A helical surface crowded with charges poses an awkward problem: a binder has to cover the scattered nonpolar side chains without stripping water from charged groups and leaving them unpaired. The target here, a DUF465 domain-containing protein from unclassified Deltaproteobacteria, presents such a surface. The structures and all effects on binding below are a prediction model's presumably reasonable guesses, not measurements.

Target sequence: MEQRDLELIEKYGKDDLKLRKLYDEHLDLERQLESYFEKSYLTPQDQLERARLKKMKLKGRDEIEIILSKYRKVEGCRSITPAKQNDRL

Starting nanobody (VHH): QVQLVESGGGLVQAGGSLRLSCAASGASIGIFTMTWFRQAPGKEREFVAAVSFGGSDITYLPSVKGRFTISRDNAKNTVYLQMSSLKPEDTAVYYCGGSRGFLSDSASGYDYWGQGTQVTVSS

Computed backbone of the complex, before any changes:
């Protein structure tokens, strides 16, 4: 995730319980996947579980992105200040 | 393989000041909630201060608020605890902690810990 995304998650995740839950789940999936990354050998069952966790992580990431896209629009509206354009170019 | 290493502890007279440093490696602290806890002999680890992963939430133990300041320098990948008006009650091993999660005042909310640095305040 990019720094801008993390700032939005922090700002809006305090009150948006869905966003907060999705972020917490994303972190939990990353922790689980790290345990497989450190192994020198993965059993066939380990490989299946890692693949399942990767799919869940991607799905969760997509759900977060949908929510953040809505907050980016809100931020754009709030940050749209009438800027005086100069014609001296 | 995130690693946290504290430094800057030592012996200081009551009323004095110290700055603790927590150097991070293996990840950027810019995506982390960073915290300081302390532990005096025979006591449980106590929350001191934290700064959230987005930088907008900074929380202090009430007894240190106004005397201690947590800060981070993302360019140096380092978190600081500036301590002033130190009291004998502040004597403890100070631990730097981190996680990618939301700010917590519980030690169980953090994934990474340093080895600690001793702070001793004499009267």
């Amino acid at each position: 995730m990019e720094q801008r995304d993390l700032e939005l998650i922090e700002k809006y995740g305090k009150d948006d319980l869905k966003l907060r839950k999705l972020y917490d789940e994303h972190l939990d999936l990353e922790r689980q996947l790290e345990s497989y990354f450190e192994k020198s050998y993965l059993t066939p069952q380990d490989q299946l579980e890692r693949a399942r966790l990767k799919k869940m992580k991607l799905k969760g990431r997509d759900e977060i992105e949908i929510i953040l896209s809505k907050y980016r629009k809100v931020e754009g509206c709030r940050s749209i200040t009438p800027a005086k354009q100069n014609d001296r170019l | 393989q995130v690693q946290l290493v504290e430094s800057g502890g030592g012996l200081v007279q009551a009323g004095g000041s110290l700055r603790l440093s927590c150097a991070a490696s293996g990840a950027s602290i810019g995506i982390f909630t960073m915290t300081w806890f302390r532990q005096a002999p025979g006591k449980e680890r106590e929350f001191v201060a934290a700064v959230s992963f987005g930088g907008s939430d900074i929380t202090y133990l009430p007894s240190v608020k106004g005397r201690f300041t947590i800060s981070r320098d993302n360019a140096k990948n380092t978190v600081y605890l500036q301590m002033s008006s130190l009291k004998p009650e502040d004597t403890a091993v100070y631990y730097c902690g981190g996680s990618r999660g939301f700010l917590s005042d519980s030690a169980s909310g953090y994934d990474y810990w340093g080895q600690g640095t001793q702070v001793t305040v004499s009267s």

Numbering runs sequentially along each chain, without an antibody scheme. At the start, the binder's CDR1 loop touches target Leu6, CDR2 gathers around target Glu10, and CDR3 reaches from target Ile9 to Arg31. Each variant is made from, and compared with, the best design so far, called the baseline.

## Variant 1: Phe53Arg

What does Phe53Arg do in the binder's CDR2?

Prediction: It ranks far worse. Phe53 rests against target Leu6, Ile9, Glu10 and Tyr23, whereas the arginine variant has no reliable placement on the target. A charged group probably suits this largely nonpolar patch poorly, even with a glutamate nearby.

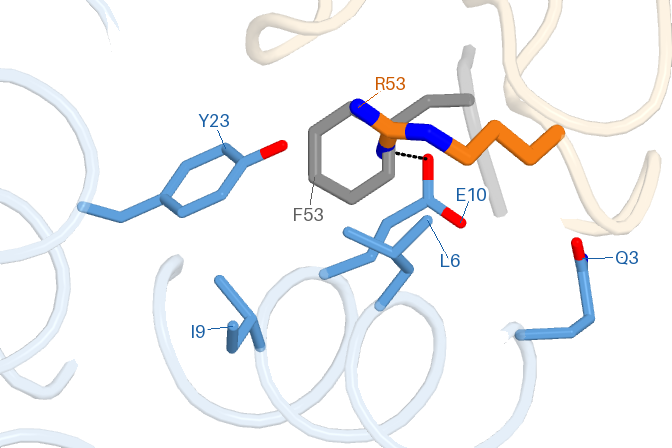
Phe53Arg near target Leu6, Ile9, Glu10 and Tyr23, with the old side chain gray, the new one orange and target residues blue. Each close-up shows one of several predicted models, with close polar atoms joined by dashes; some don't hold up in repeat predictions, and the text doesn't count them.

## Variant 2: Ser52Lys and Phe102Ser

How does Ser52Lys in CDR2 fare together with Phe102Ser in CDR3?

Prediction: The pair comes out far behind, with no dependable bound structure. Ser52 hydrogen-bonds to target Glu10, and Phe102 covers target Ile9, Gly13, Arg20 and Tyr23. Lysine may crowd the first site and serine may leave the second bare, but their effects cannot be separated.

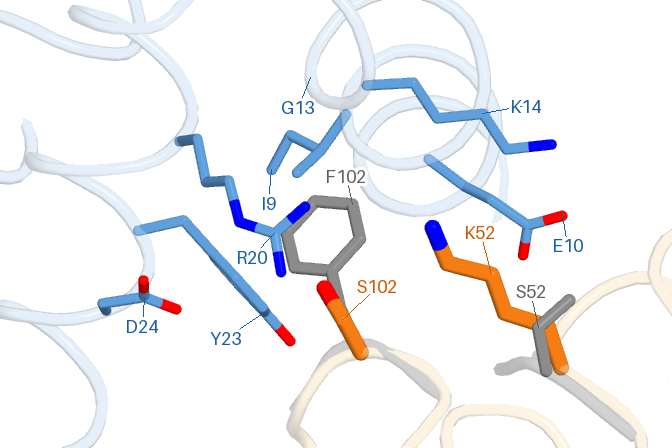
Ser52Lys and Phe102Ser laid onto the earlier design's pose, near target Ile9, Glu10, Arg20 and Tyr23.

## Variant 3: Phe53Met

What follows from Phe53Met, which keeps this CDR2 position nonpolar?

Prediction: The substitution is expected to diminish binding greatly. No trustworthy arrangement replaces the ring's contacts with target Leu6, Ile9, Glu10 and Tyr23. Hydrophobicity alone seems insufficient, and the flat, rigid shape of phenylalanine may matter too.

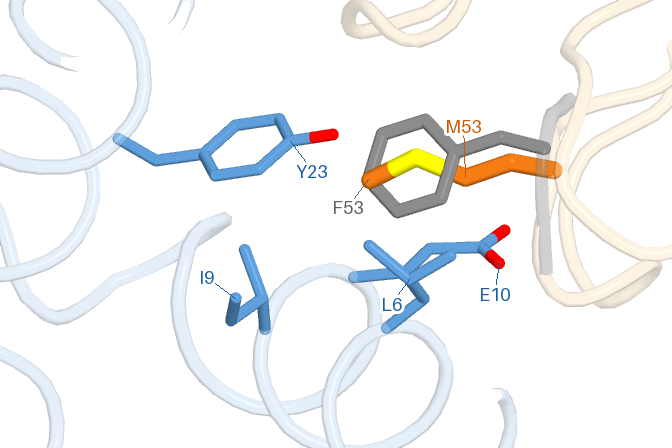
Phe53Met beside target Leu6, Ile9, Glu10 and Tyr23.

## Variant 4: Phe102Asp

What happens when Phe102Asp puts an acid into CDR3?

Prediction: The effect is strongly negative, and the binder's position becomes uncertain. Aspartate could in principle pair with target Arg20, but it probably cannot replace a broad ring lying across that residue, Ile9, Gly13 and Tyr23.

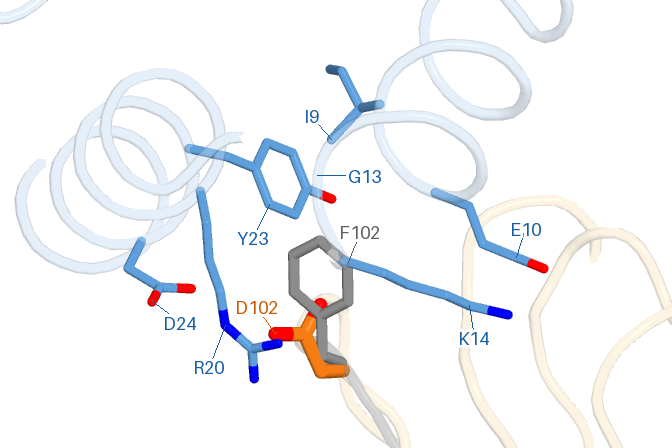
Phe102Asp laid onto the earlier design's pose, near target Ile9, Gly13, Arg20 and Tyr23.

## Variant 5: Gly54Pro

Where does Gly54Pro in CDR2 rank?

Prediction: It ranks much worse, without a convincing docked structure. The Gly54 backbone hydrogen-bonds to target Glu10. Proline has no amide hydrogen to donate and restricts the backbone's shape, and either property could disrupt the loop's hold on that carboxylate.

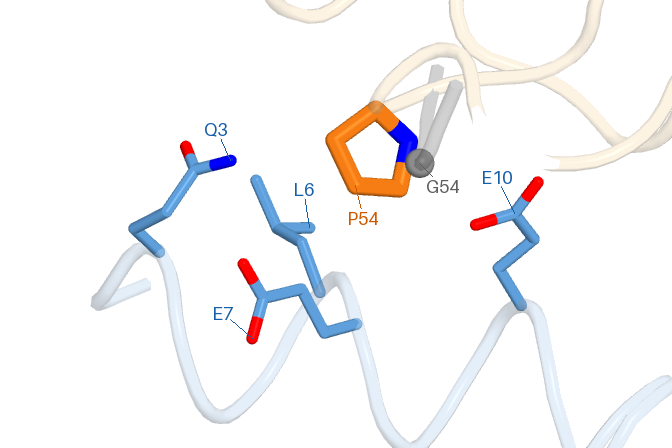
Gly54Pro near target Gln3, Leu6, Glu7 and Glu10.

## Variant 6: Phe53Tyr and Tyr112Met

What comes of combining Phe53Tyr in CDR2 with Tyr112Met in CDR3?

Prediction: This variant falls far behind and cannot be placed reliably. Binder Tyr112 has no consistent contact with the target, while Phe53 sits on the patch around target Ile9. That makes the new hydroxyl at position 53 the likelier cause, though this pair cannot establish it.

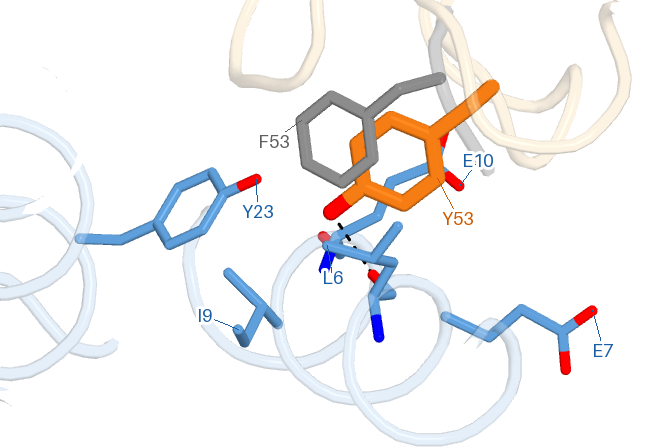
Phe53Tyr among target Leu6, Glu7, Ile9, Glu10 and Tyr23.

## Variant 7: Gly101Arg

How does the design respond to Gly101Arg in CDR3?

Prediction: The substitution is expected to boost binding, and this variant becomes the baseline. Glycine only grazes target Tyr23 and Leu27. Arginine lies along Leu27 and forms salt bridges with target Asp24 and Asp28, while binder Phe102 gains contact with target Glu10. Pairing with these acids apparently outweighs any repulsion from the target's nearby Arg31.

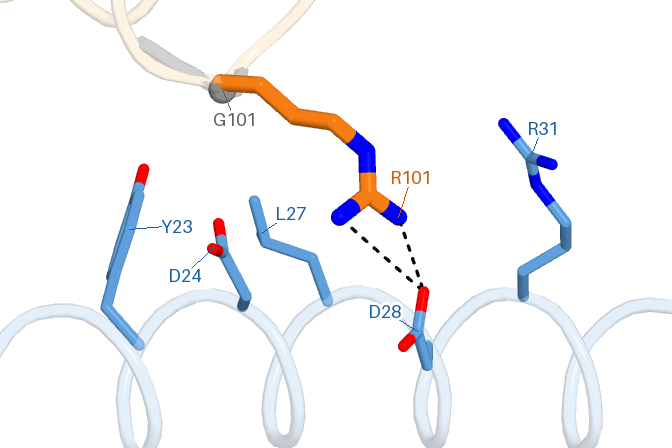
Gly101Arg with target Tyr23, Asp24, Leu27, Asp28 and Arg31.

## Variant 8: Gly30Ser

What is the effect of Gly30Ser in CDR1?

Prediction: The ranking is about the same, so the baseline stays. Glycine and serine both merely brush target Gln3, which suggests the hydroxyl has little to do. Binder Arg101 no longer sits close to target Arg31, but no clear benefit follows.

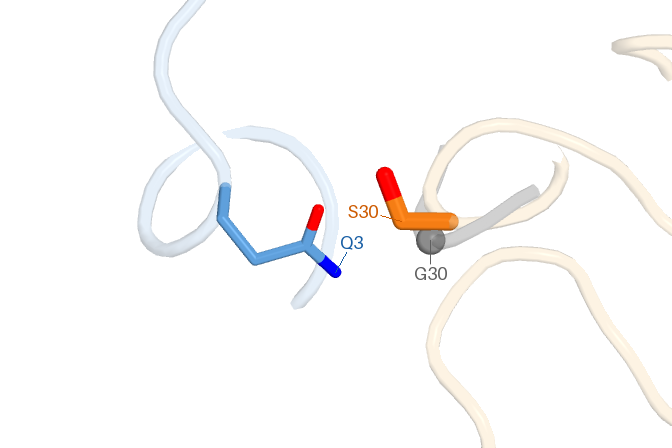
Gly30Ser beside target Gln3.

## Variant 9: Asp57Gln

What happens when Asp57Gln removes a charge from CDR2?

Prediction: The variant comes out roughly level and is not kept. Aspartate leans against target Lys14, whereas glutamine makes a backbone hydrogen bond to target Glu10. The exchange may be an even one, and the negative charge here appears dispensable.

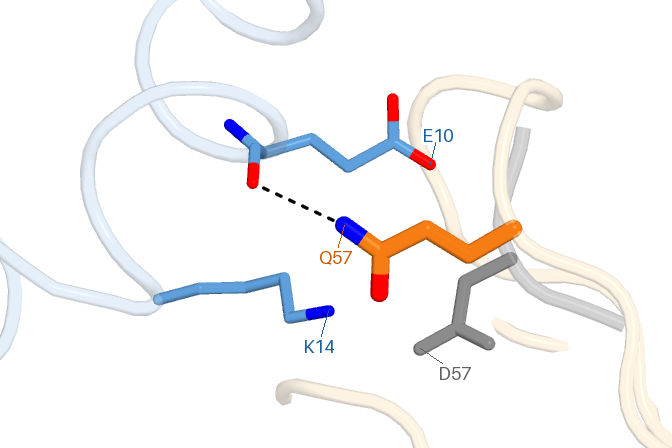
Asp57Gln with target Glu10 and Lys14.

## Variant 10: Phe53Tyr

How does Phe53Tyr fare as the only substitution in the baseline carrying Arg101?

Prediction: It ranks far worse. Phenylalanine contacts target Ile9, Glu10 and Tyr23 in this baseline, but tyrosine yields no credible complex. The added hydroxyl is thus enough for a large predicted loss, perhaps because it lacks room or becomes buried without a partner.

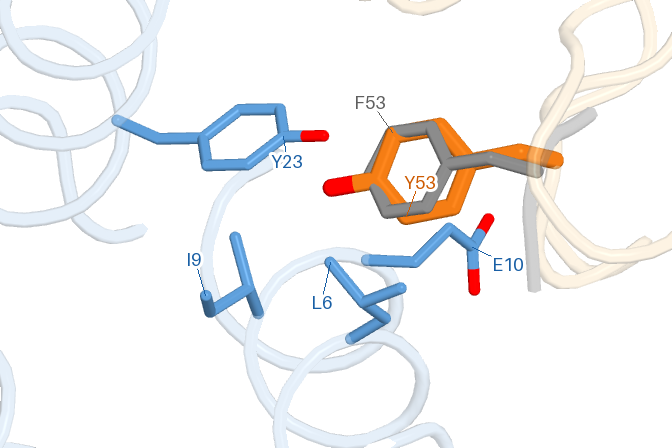
Phe53Tyr against target Leu6, Ile9, Glu10 and Tyr23.

## Variant 11: Phe102Glu

What does Phe102Glu, a longer acid than aspartate, do in CDR3?

Prediction: Computed binding diminishes sharply, and the docking is unresolved. The ring it replaces spans target Ile9, Glu10, Gly13, Arg20 and Tyr23. Extra reach evidently does not rescue an acid here, probably because nonpolar coverage is lost and Glu10 carries the same charge.

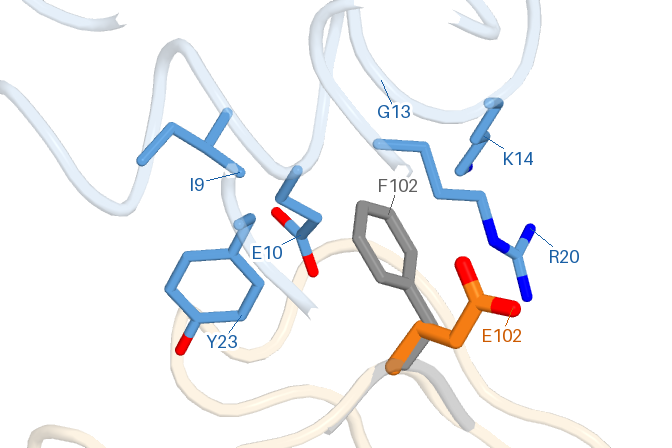
Phe102Glu laid onto the earlier design's pose, near target Ile9, Glu10, Arg20 and Tyr23.

## Variant 12: Phe53His

Where does Phe53His, another ring at this CDR2 position, place the design?

Prediction: It lands far behind, with no reliable bound arrangement. Histidine is flat, but it is smaller and more polar than the phenylalanine that meets target Ile9, Glu10 and Tyr23. Together with arginine, methionine and tyrosine, it suggests that this patch selects for both shape and nonpolar character.

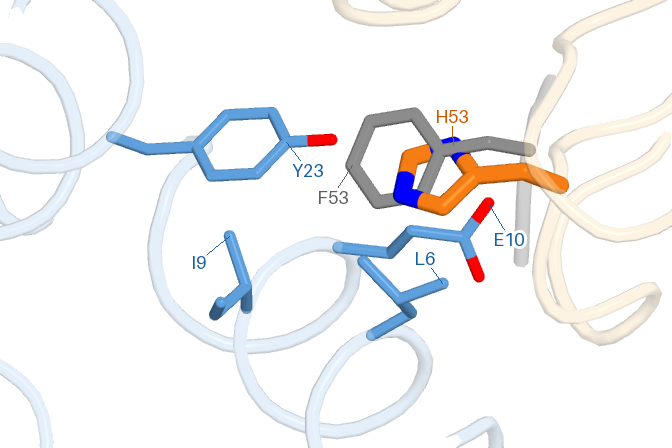
Phe53His near target Leu6, Ile9, Glu10 and Tyr23.

## Variant 13: Gly30Ser and Ile31Ser

What results from the neighboring CDR1 substitutions Gly30Ser and Ile31Ser?

Prediction: The effect is negative. Position 30 still only skims target Gln3, while the packing of Ile31 against target Leu6 dwindles to a glancing contact with serine. Since Gly30Ser alone is neutral, the loss of isoleucine's nonpolar bulk is the likely cause.

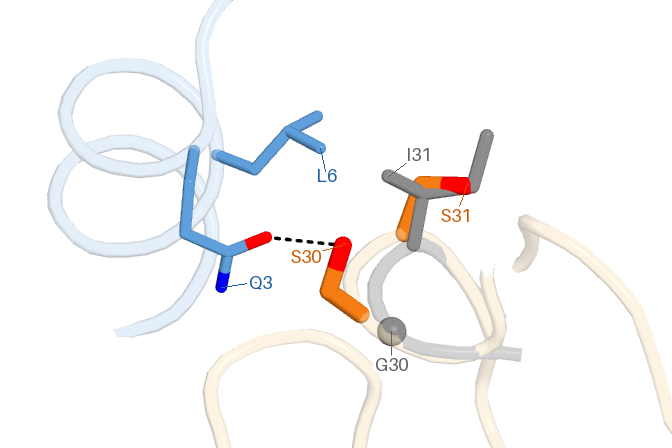
Gly30Ser and Ile31Ser with target Gln3 and Leu6.

## Variant 14: Arg100Trp

How does Arg100Trp in CDR3 compare with the baseline?

Prediction: It ranks much worse and has no well-defined position on the target. Arg100 forms a salt bridge with target Glu30, lies against Leu27 and makes a backbone hydrogen bond to Tyr23. Tryptophan cannot supply the charge, and its bulk may also displace the loop.

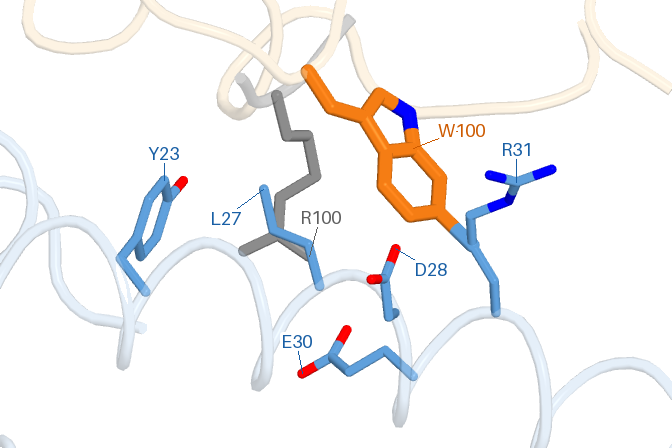
Arg100Trp among target Tyr23, Leu27, Asp28, Glu30 and Arg31.

## Variant 15: Arg100Phe

What about Arg100Phe, with a smaller ring than tryptophan?

Prediction: The effect is again strongly negative, and the complex is too uncertain to read. Phenylalanine might suit target Leu27, but it cannot replace arginine's pairing with target Glu30. The loss with both rings points to a need for positive charge, flexible reach or both.

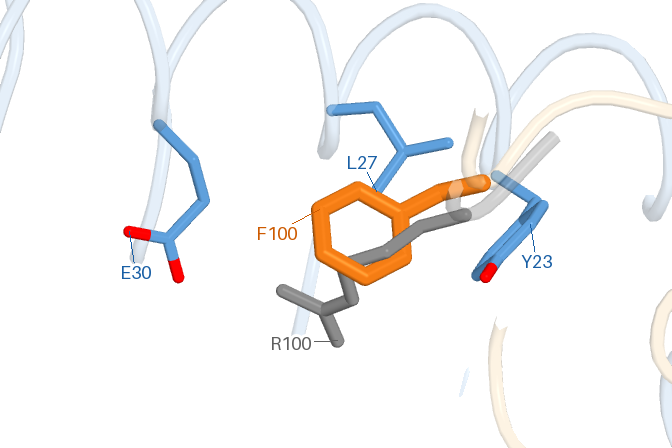
Arg100Phe beside target Tyr23, Leu27 and Glu30.

## Variant 16: Gly30Ser and Leu103Ile

What happens when Gly30Ser in CDR1 accompanies Leu103Ile in CDR3?

Prediction: The pair comes out ahead, and both substitutions enter the baseline. Position 30 remains at the fringe of target Gln3. Leu103 has no consistent target contact, and Ile103 just grazes target Arg20, but binder Arg101 gains a hydrogen bond to the backbone of target Asp24. Because Gly30Ser alone is neutral, Leu103Ile probably contributes, by itself or with Ser30. Its branching near the backbone may adjust CDR3, though its own slight contact does not explain the gain.

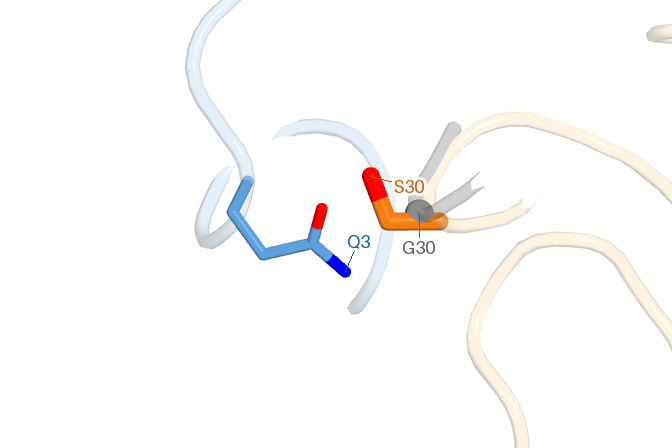
Gly30Ser next to target Gln3.

## Variant 17: Ile31Ser and Arg101Gly

How does Ile31Ser in CDR1 fare alongside Arg101Gly in CDR3?

Prediction: Together they are expected to diminish binding greatly, so the baseline stands. Ser31 retains little of isoleucine's contact with target Leu6. Gly101 loses the salt bridges to target Asp24 and Asp28 and the hydrogen bond to the Asp24 backbone, and it scarcely reaches Leu27. A new salt bridge from binder Asp57 to target Lys14 does not compensate. Earlier variants suggest that both substitutions cost something, in unknown shares.

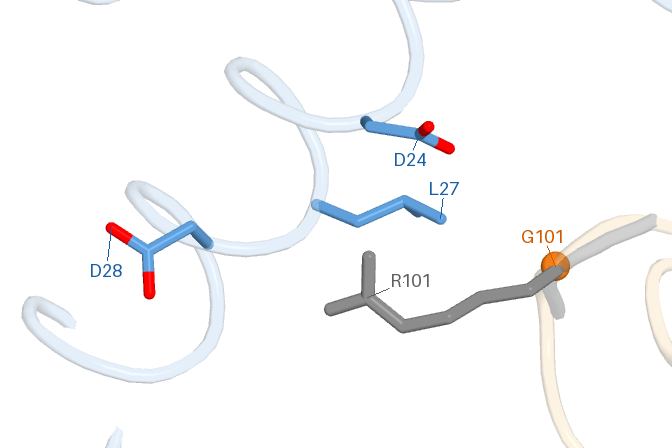
Arg101Gly with target Asp24, Leu27 and Asp28.

## The resulting design

Variant 16 is the best overall, carrying Gly30Ser, Gly101Arg and Leu103Ile. It ranks far better than the start, and its interface is predicted with moderate confidence.

Final sequence: QVQLVESGGGLVQAGGSLRLSCAASGASISIFTMTWFRQAPGKEREFVAAVSFGGSDITYLPSVKGRFTISRDNAKNTVYLQMSSLKPEDTAVYYCGGSRRFISDSASGYDYWGQGTQVTVSS

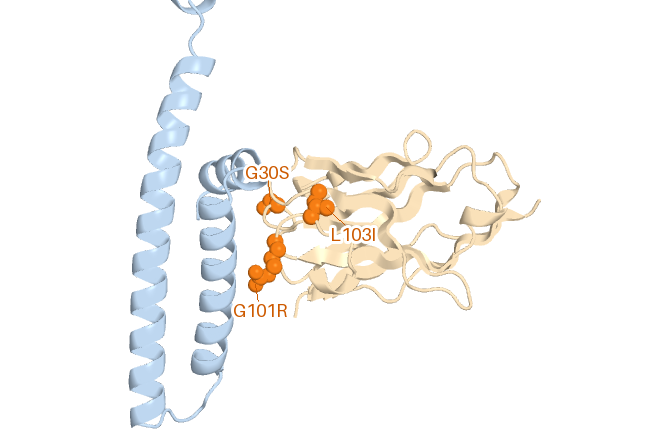
The whole final complex, with the target pale blue, the binder pale orange and side chains that differ from the start as orange spheres.

## What this target wants

The predictions favor phenylalanine at binder positions 53 and 102, covering the area around target Ile9 and Tyr23, with nonpolar Ile31 against target Leu6. They also favor keeping the small serines and glycines of CDR2, whose hydroxyls and backbone hydrogen-bond to target Glu10.

Beside this core, the preferred design matches charges: binder Arg100 with target Glu30, binder Arg101 with target Asp24 and Asp28, and binder Asp111, which is never varied, with target Arg31. Isoleucine at 103 appears helpful in the presence of Ser30, while positions 30 and 57 tolerate the polar substitutions tried.

The predictions argue against replacing Phe53 even with close relatives, putting acids at 102, proline at 54 or aromatic rings at 100, and trimming away the side chains at 31 and 101.